# Substitutions in a nanobody against a DUF2147 protein

## The starting design

The starting design is a nanobody modelled against strands and loops of a DUF2147 domain-containing protein from Hyphomicrobiales.

Target: MRNMIIRALLMMFICASSGAQAQDAVAAMSGSWARGDGIARVRIAPCGAQVCAINTWIKGGVTDEKVGDRLVMDVKPKSASLLSGTAYDPQRKLSFNIDITVAANTLRTQGCVIGRILCKDMSWSRIR

Starting nanobody: EVQLVESGGGLVQAGGSLRLSCVASGISSSPILMAWYRQPPGNERDWVATIVIIITNYADSVKGRFTVSRDNAKNTLYLQMNSLEPEDTATYYCWDLFDHIWGQGTLVTVSS

Co-folded model of the target and the binder:
């Protein structure tokens, strides 16, 4: 009977580590990323209590985005690899919902306006 | 695929007004997320206004003078420009943010 109590405490410690992995999702999405359409590269980093993506490169001939444009995200981990929340584009004064799925070298983002009626999906590759 | 065609540009004296139109055509997903941009001579293209359904936002330089409206029956986006200034001289473009489609542009010249 006493050995069962020790095993239950060890399982509680194993389960507690899941919260730390969920908090690491913001750190995992930080860094430099290339957008899958080949038009933009960004740096993602914390900016105060939020997360910012800043355009670091824009393909020549593109007129709707500029280097230095930023996206301000208020996102929270929903799992070890999923963040969800809102994003604000100050260049166009546009707010939208955003979901971000993070892997070591890949992001997948879904941005939606009007709740989830109008959505756009994008993949991103980490830049070394 | 949506095609966008702007019209209504021209020469106007300072203090005057113009209304620009942007007609959307083609197989529609409704162009719910639209914007107006302008490109002054020799400069980059600048954001003017955004509309999401009925919610509008404006660049500070045009707020109070410009108004965006939409006629869904005609698939037409409007830009009403009042109290025009020489600094408003530009080629004006409508933009479908969702489909990444530009119109051809319409030139507005504001003379002093």
């Amino acid at each position: 009977m006493r050995n069962m109590i020790i095993r239950a405490l060890l399982m509680m410690f194993i389960c507690a580590s899941s919260g730390a992995q969920a908090q690491d999702a913001v750190a995992a999405m930080s860094g430099s990323w290339a957008r899958g359409d080949g038009i933009a590269r960004v740096r993602i980093a914390p900016c105060g209590a939020q997360v910012c993506a800043i355009n670091t490169w824009i393909k020549g001939g593109v007129t709707d985005e500029k280097v230095g444009d930023r996206l301000v995200m208020d996102v929270k981990p929903k799992s070890a690899s999923l963040l969800s929340g809102t994003a604000y584009d100050p260049q166009r004064k546009l707010s939208f919902n955003i979901d971000i799925t993070v892997a070591a070298n890949t992001l997948r983002t879904q941005g939606c306006v009007i709740g989830r009626i109008l959505c756009k999906d994008m993949s991103w590759s980490r830049i070394r | 695929e949506v095609q966008l065609v702007e019209s209504g540009g021209g020469l106007v004296q300072a203090g005057g007004s113009l209304r620009l139109s942007c007609v959307a055509s083609g197989i529609s997903s409704s162009p719910i997320l639209m914007a107006w941009y302008r490109q002054p001579p020799g400069n980059e293209r600048d954001w003017v206004a955004t509309i999401v359904i009925i919610i509008t936002n404006y660049a500070d330089s045009v707020k109070g003078r410009f108004t965006v409206s939409r006629d869904n029956a005609k698939n037409t986006l409007y830009l009403q420009m009042n109290s025009l200034e020489p600094e408003d001289t530009a080629t004006y473009y409508c933009w479908d943010l969702f489909d990444h489609i530009w119109g051809q542009g319409t030139l507005v010249t504001v003379s002093s």

All structures and binding effects here are computed, not measured. Residues are numbered sequentially along each chain, without an antibody numbering scheme.

The binder's CDR loops cover a hydrophobic patch: Ile32, Leu33, Val52, Ile53 and Phe98 lie against a target surface that includes Leu94, Ile114 and Leu118. The framework meets more polar ground. Its Glu44 and Asp46 form salt bridges with target Lys66, Asp60 pairs with target Lys93, and Tyr37 and Trp47 contact target Arg92.

Each trial modifies the template, meaning the best design so far, and is compared with it.

## Trial 1: L33W and L97E

Together, L33W and L97E are predicted to strengthen binding. In CDR1, Leu33 rests on target Leu94, while the broader tryptophan also reaches Val113, Leu118 and Lys120. In CDR3, Leu97 only grazes the target, whereas glutamate forms a salt bridge with target Lys120, despite lying near the like-charged Asp64.

Contacts shift elsewhere too: binder Ile55 now meets target Ile114, and binder Tyr58 and Phe98 lose backbone hydrogen bonds. Wider packing and charge pairing may both help, but their shares cannot be separated. Both substitutions enter the template.

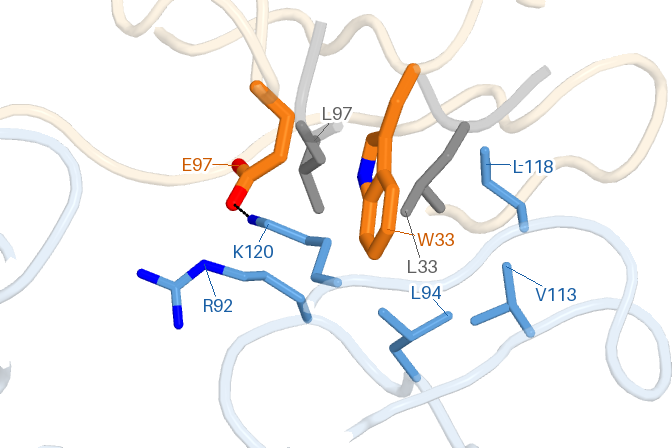
L33W and L97E, with old side chains gray, new ones orange, and target Arg92, Leu94, Val113, Leu118 and Lys120 blue. Only one of the repeated predictions is pictured each time, with dashes for its possible hydrogen bonds; some don't hold up in repeat predictions, and the text doesn't count them.

## Trial 2: N57L

With N57L in CDR2, the nanobody is predicted to bind more tightly. Asparagine hydrogen-bonds to the backbone of target Lys93; leucine gives that up to lean on neighbouring Leu94. A modest nonpolar side chain may suit this edge of the hydrophobic patch better than an amide. Leu57 is carried forward.

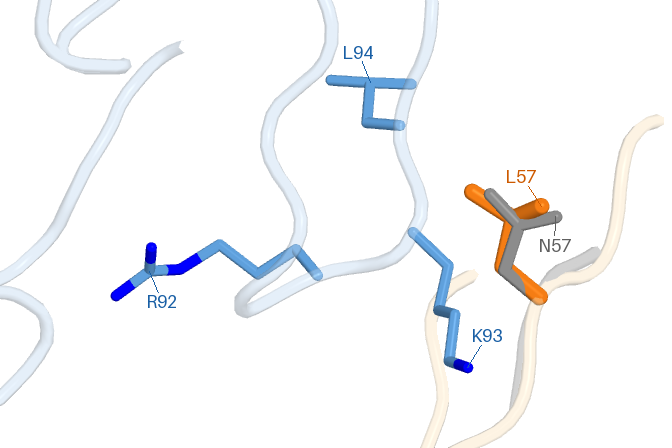
N57L beside target Arg92, Lys93 and Leu94.

## Trial 3: L57V and F98W

Combining L57V with F98W is predicted to weaken binding greatly. In the template, Leu57 touches target Leu94, and Phe98 in CDR3 lies against target Leu118 and Lys120. Valine is shorter and tryptophan bulkier, but the variant cannot be placed reliably, and neither substitution can be blamed alone.

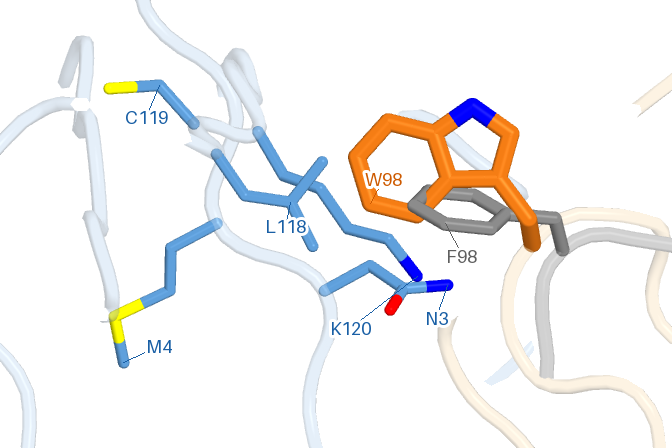
F98W with target Leu118, Cys119 and Lys120.

## Trial 4: L57W

The L57W variant is predicted to bind much more weakly. Tryptophan keeps the contact with target Leu94, adds packing against Lys93 and hydrogen-bonds to the Arg92 backbone, while binder Val52 gains contact with target Ile114. These additions do not explain the loss: more contact need not mean a better design.

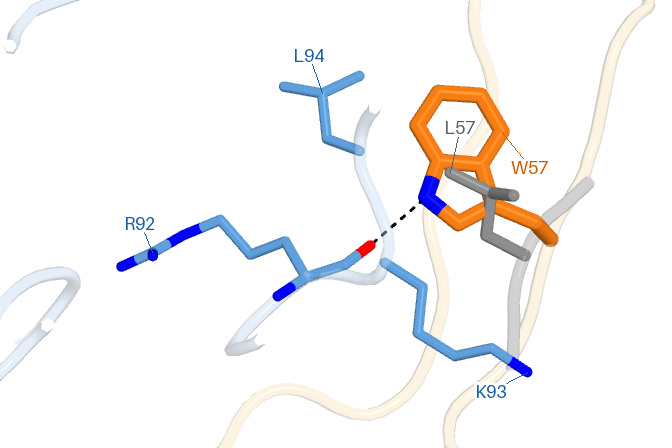
L57W beside target Arg92, Lys93 and Leu94.

## Trial 5: W33Y and W95H

W33Y with W95H is predicted to weaken binding sharply. Both shrink a contacting ring, since Trp33 spans the hydrophobic patch and Trp95 in CDR3 rests against target Asp64. Lost packing at either site is plausible, though no dependable model of the complex emerges.

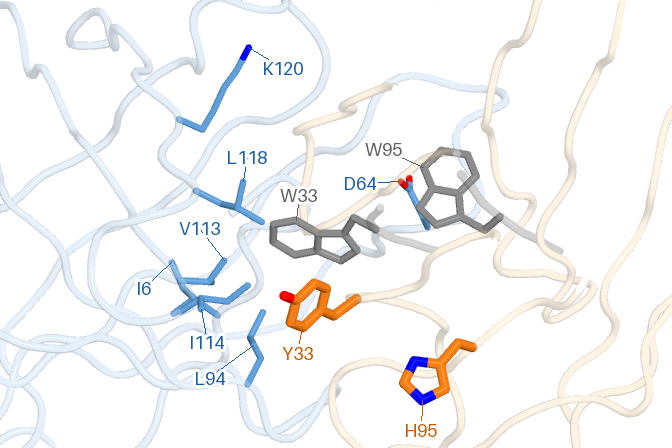
W33Y and W95H with target Asp64, Leu94, Val113, Leu118 and Lys120.

## Trial 6: W33D

Much weaker binding is predicted for W33D. Aspartate puts a small, charged group where tryptophan covers target Leu94, Val113 and Leu118. Its new contacts are uncertain, but it probably sacrifices packing and is costly to bury among nonpolar side chains.

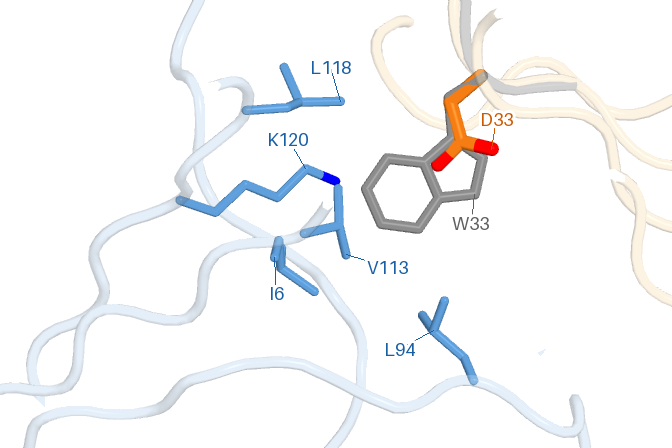
W33D laid onto the template's pose, with target Leu94, Val113, Leu118 and Lys120.

## Trial 7: H100W

H100W, in CDR3, is predicted to weaken binding greatly. His100 has no stable contact with the target, and the variant has no well-defined placement, so contacts offer no explanation.

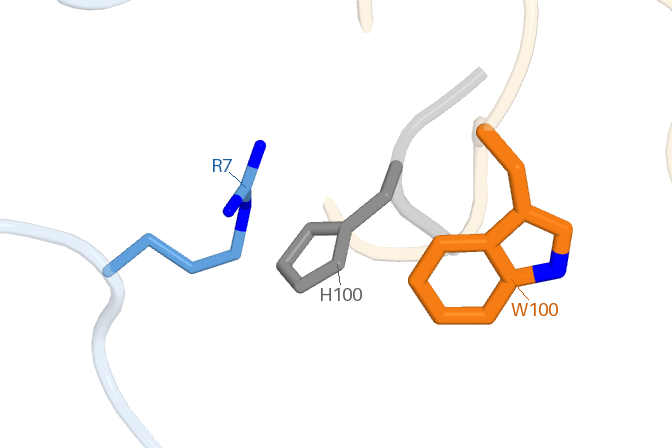
H100W laid onto the template's pose, with target Arg7.

## Trial 8: E97Q

With E97Q, the design is predicted to bind far more weakly. Glutamine keeps roughly the shape of glutamate but drops its charge, removing both the salt bridge to target Lys120 and any repulsion from target Asp64. The resulting complex is uncertain, but the outcome suggests that the attraction matters more.

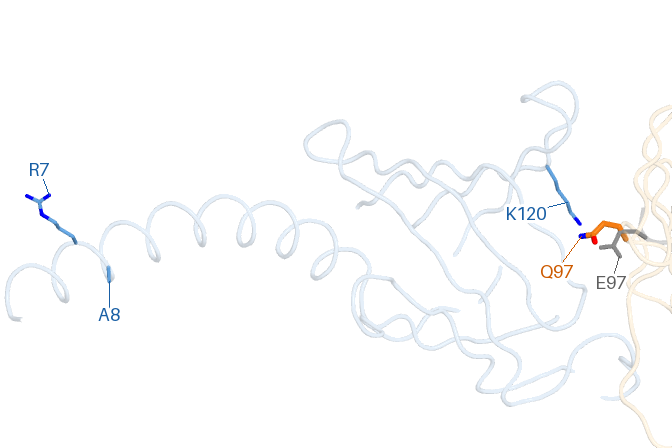
E97Q with target Arg7, Ala8 and Lys120.

## Trial 9: F98L

F98L is predicted to leave binding about the same. Leucine retains the contact with target Lys120 and loses that with Leu118, so an aromatic ring appears dispensable here. The template keeps Phe98.

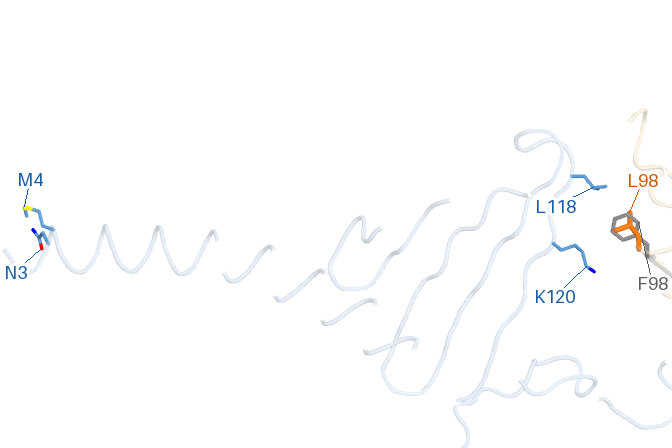
F98L with target Asn3, Met4, Leu118 and Lys120.

## Trial 10: L57D

L57D is predicted to weaken binding severely. It replaces the nonpolar partner of target Leu94 with a carboxylate, which prefers to stay hydrated. That mismatch is a likely cause, although there is no reliable structure to confirm it.

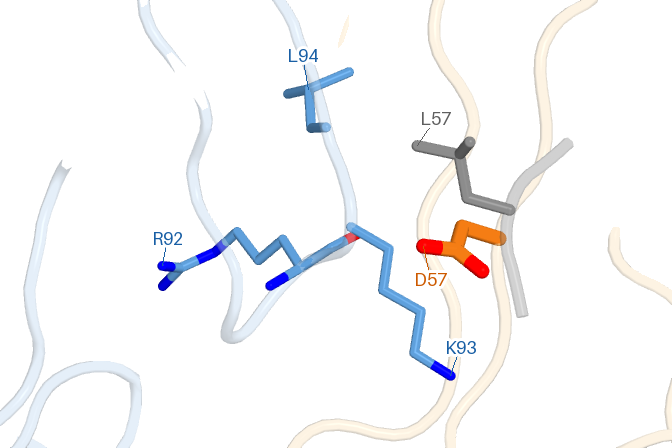
L57D beside target Arg92, Lys93 and Leu94.

## Trial 11: L57A and F98L

Pairing L57A with F98L leaves predicted binding essentially unchanged. Ala57 gives up target Leu94 and only brushes Arg92 and Lys93. Binder Leu98 again holds target Lys120, and binder Trp47 picks up target Gln91. Since F98L alone is also neutral, the packing of Leu57 seems unnecessary, at least in this combination. Neither substitution is kept.

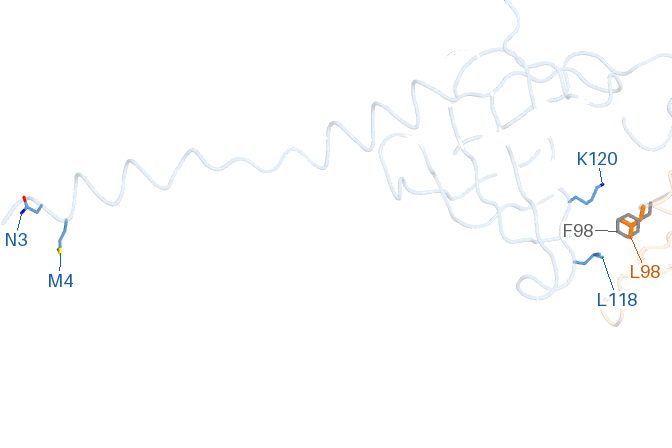
F98L with target Asn3, Met4, Leu118 and Lys120.

## Trial 12: V52W

The CDR2 substitution V52W is predicted to weaken binding greatly. Valine sits at the very edge of contact with target Val113, Ile114 and Leu118. Tryptophan may be too large for that gap, though the variant's position is too uncertain to show a clash.

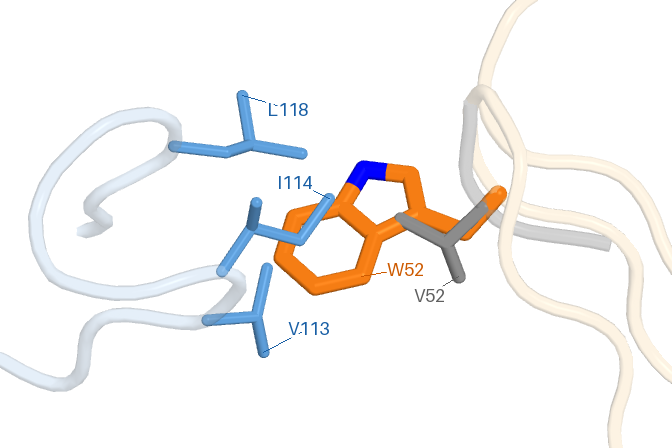
V52W laid onto the template's pose, with target Val113, Ile114 and Leu118.

## Trial 13: W33Y

With W33Y alone, the nanobody is predicted to bind much more weakly, so this loss does not require W95H. No trustworthy arrangement emerges, but tyrosine's smaller ring and polar hydroxyl probably cannot reproduce tryptophan's coverage of target Leu94, Val113, Leu118 and Lys120.

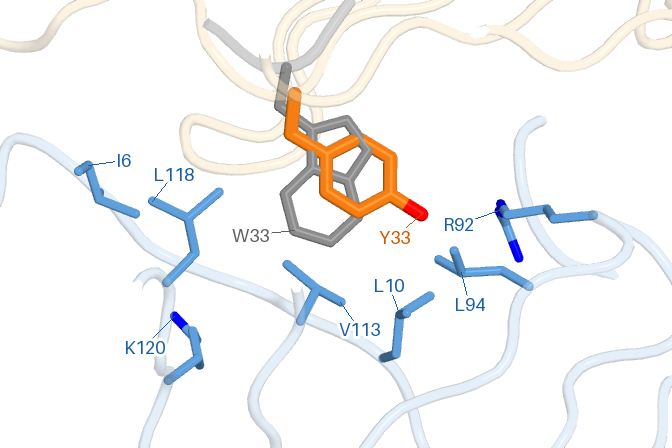
W33Y with target Arg92, Leu94, Val113, Leu118 and Lys120.

## Trial 14: Y58R

Y58R, in CDR2, is predicted to weaken binding sharply. Tyr58 only skims target Lys93, and the variant's contacts are unresolved. Charge repulsion or a changed loop shape is conceivable, but so slight a contact does not account for the result.

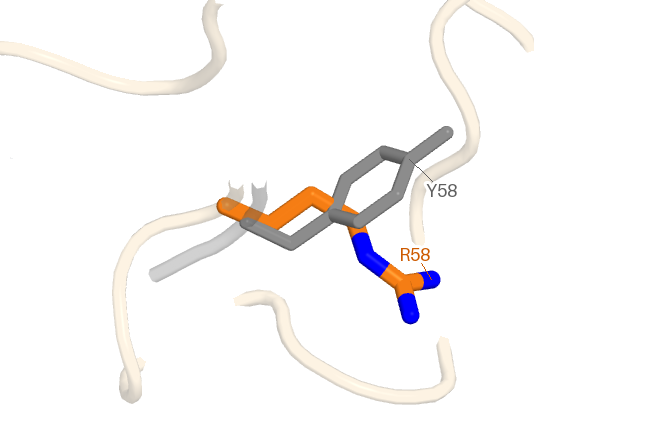
Y58R, with no target residue near enough to be drawn.

## Trial 15: H100F

Far weaker binding is predicted for H100F. Histidine has no lasting target contact to lose, and the variant cannot be positioned with confidence. Taken with H100W, this suggests that large hydrophobic rings are unsuitable here, for reasons the contacts do not reveal.

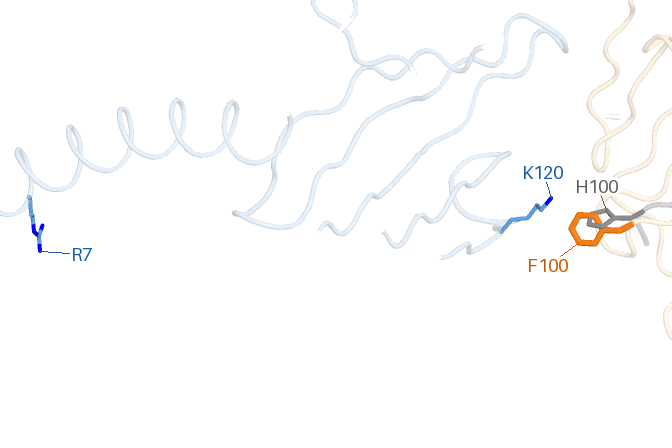
H100F with target Arg7 and Lys120.

## Trial 16: V52W and L57M

V52W plus L57M is predicted to weaken binding greatly. The pair adds bulk near target Ile114 and flexibility beside target Leu94, and yields no reliable complex. Because V52W alone causes a large loss, little can be concluded about methionine.

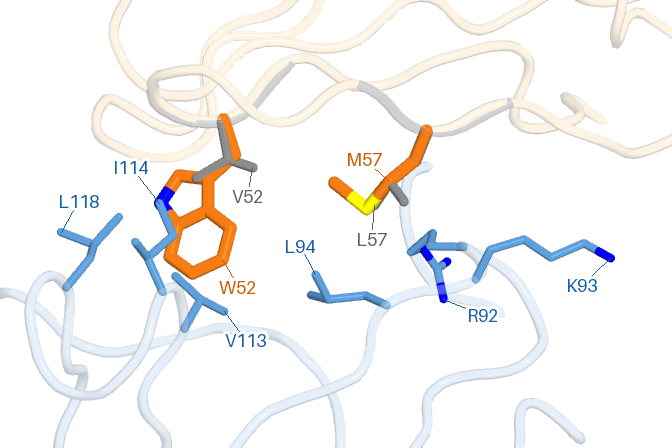
V52W and L57M laid onto the template's pose, with target Lys93, Leu94, Val113 and Ile114.

## Trial 17: F98Y

The F98Y variant is predicted to bind much more weakly. It adds only a hydroxyl to the ring lying against target Leu118 and Lys120, yet the binder's placement becomes uncertain. As leucine is tolerated, the site may disfavor extra length or polarity.

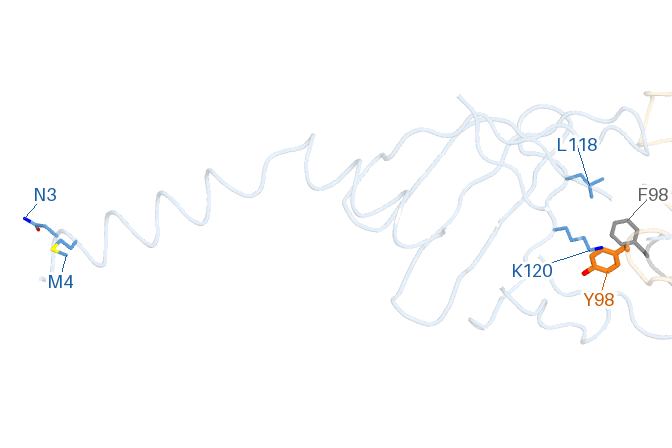
F98Y with target Asn3, Met4, Leu118 and Lys120.

## Trial 18: W95N

W95N is predicted to weaken binding severely. A small amide replaces the broad ring resting on target Asp64, and the new contacts cannot be determined. Tryptophan may supply needed packing, support the shape of CDR3, or both.

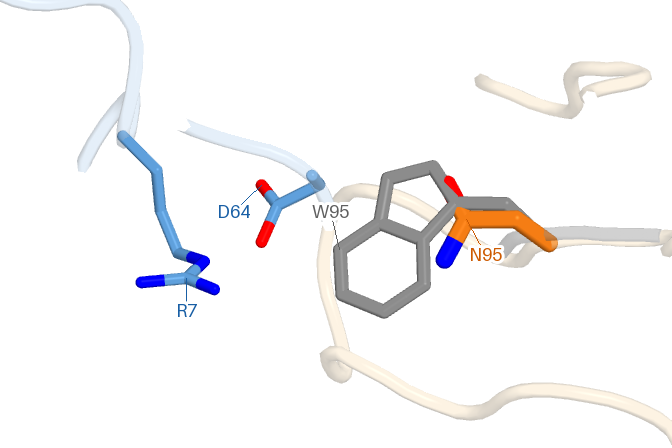
W95N laid onto the template's pose, with target Arg7 and Asp64.

## Trial 19: H100R

H100R is predicted to strengthen binding. Where histidine makes no consistent contact, arginine lies against target Ile39 and forms a salt bridge with target Asp64. Its reach and positive charge apparently outweigh the proximity of target Arg35. Arg100 joins the template.

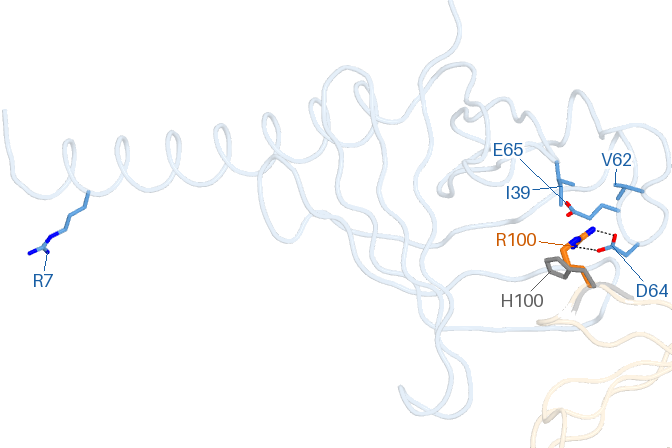
H100R with target Ile39, Val62, Asp64 and Glu65.

## The final design

The best design carries L33W, N57L, L97E and H100R. It is predicted to bind far more tightly than the start, and its interface is modelled with confidence.

Final nanobody: EVQLVESGGGLVQAGGSLRLSCVASGISSSPIWMAWYRQPPGNERDWVATIVIIITLYADSVKGRFTVSRDNAKNTLYLQMNSLEPEDTATYYCWDEFDRIWGQGTLVTVSS

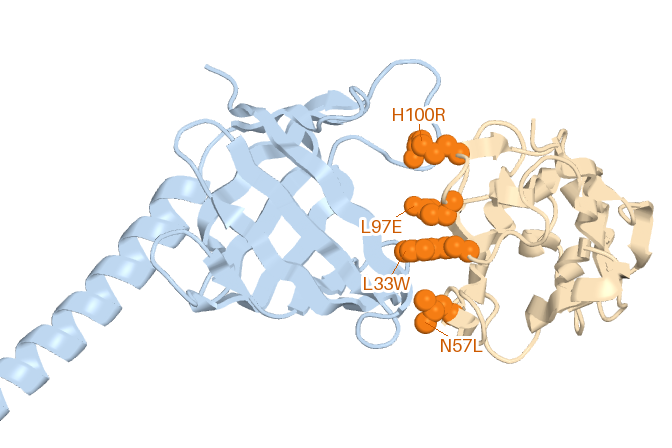
The final complex, with the target pale blue, the binder pale orange and the substituted side chains as orange spheres.

## What this target wants

The predictions favor hydrophobic coverage bordered by complementary charges. Binder position 33 needs tryptophan's broad ring over target Leu94, Val113 and Leu118, and Trp95 is best retained against target Asp64. An acid at binder position 97 pairs with target Lys120, and a long, basic side chain at 100 reaches target Asp64. The framework salt bridges to target Lys66 and Lys93 persist, though no trial tests them.

Binder positions 57 and 98 allow some nonpolar variation: leucine can replace Phe98, and alanine is tolerated at 57 alongside it. The predictions disfavor tyrosine or aspartate at 33, tryptophan at 52, tryptophan or aspartate at 57, arginine at 58, asparagine at 95, loss of charge at 97, tyrosine at 98 and large hydrophobic rings at 100. Even positions with little target contact can be sensitive to substitution.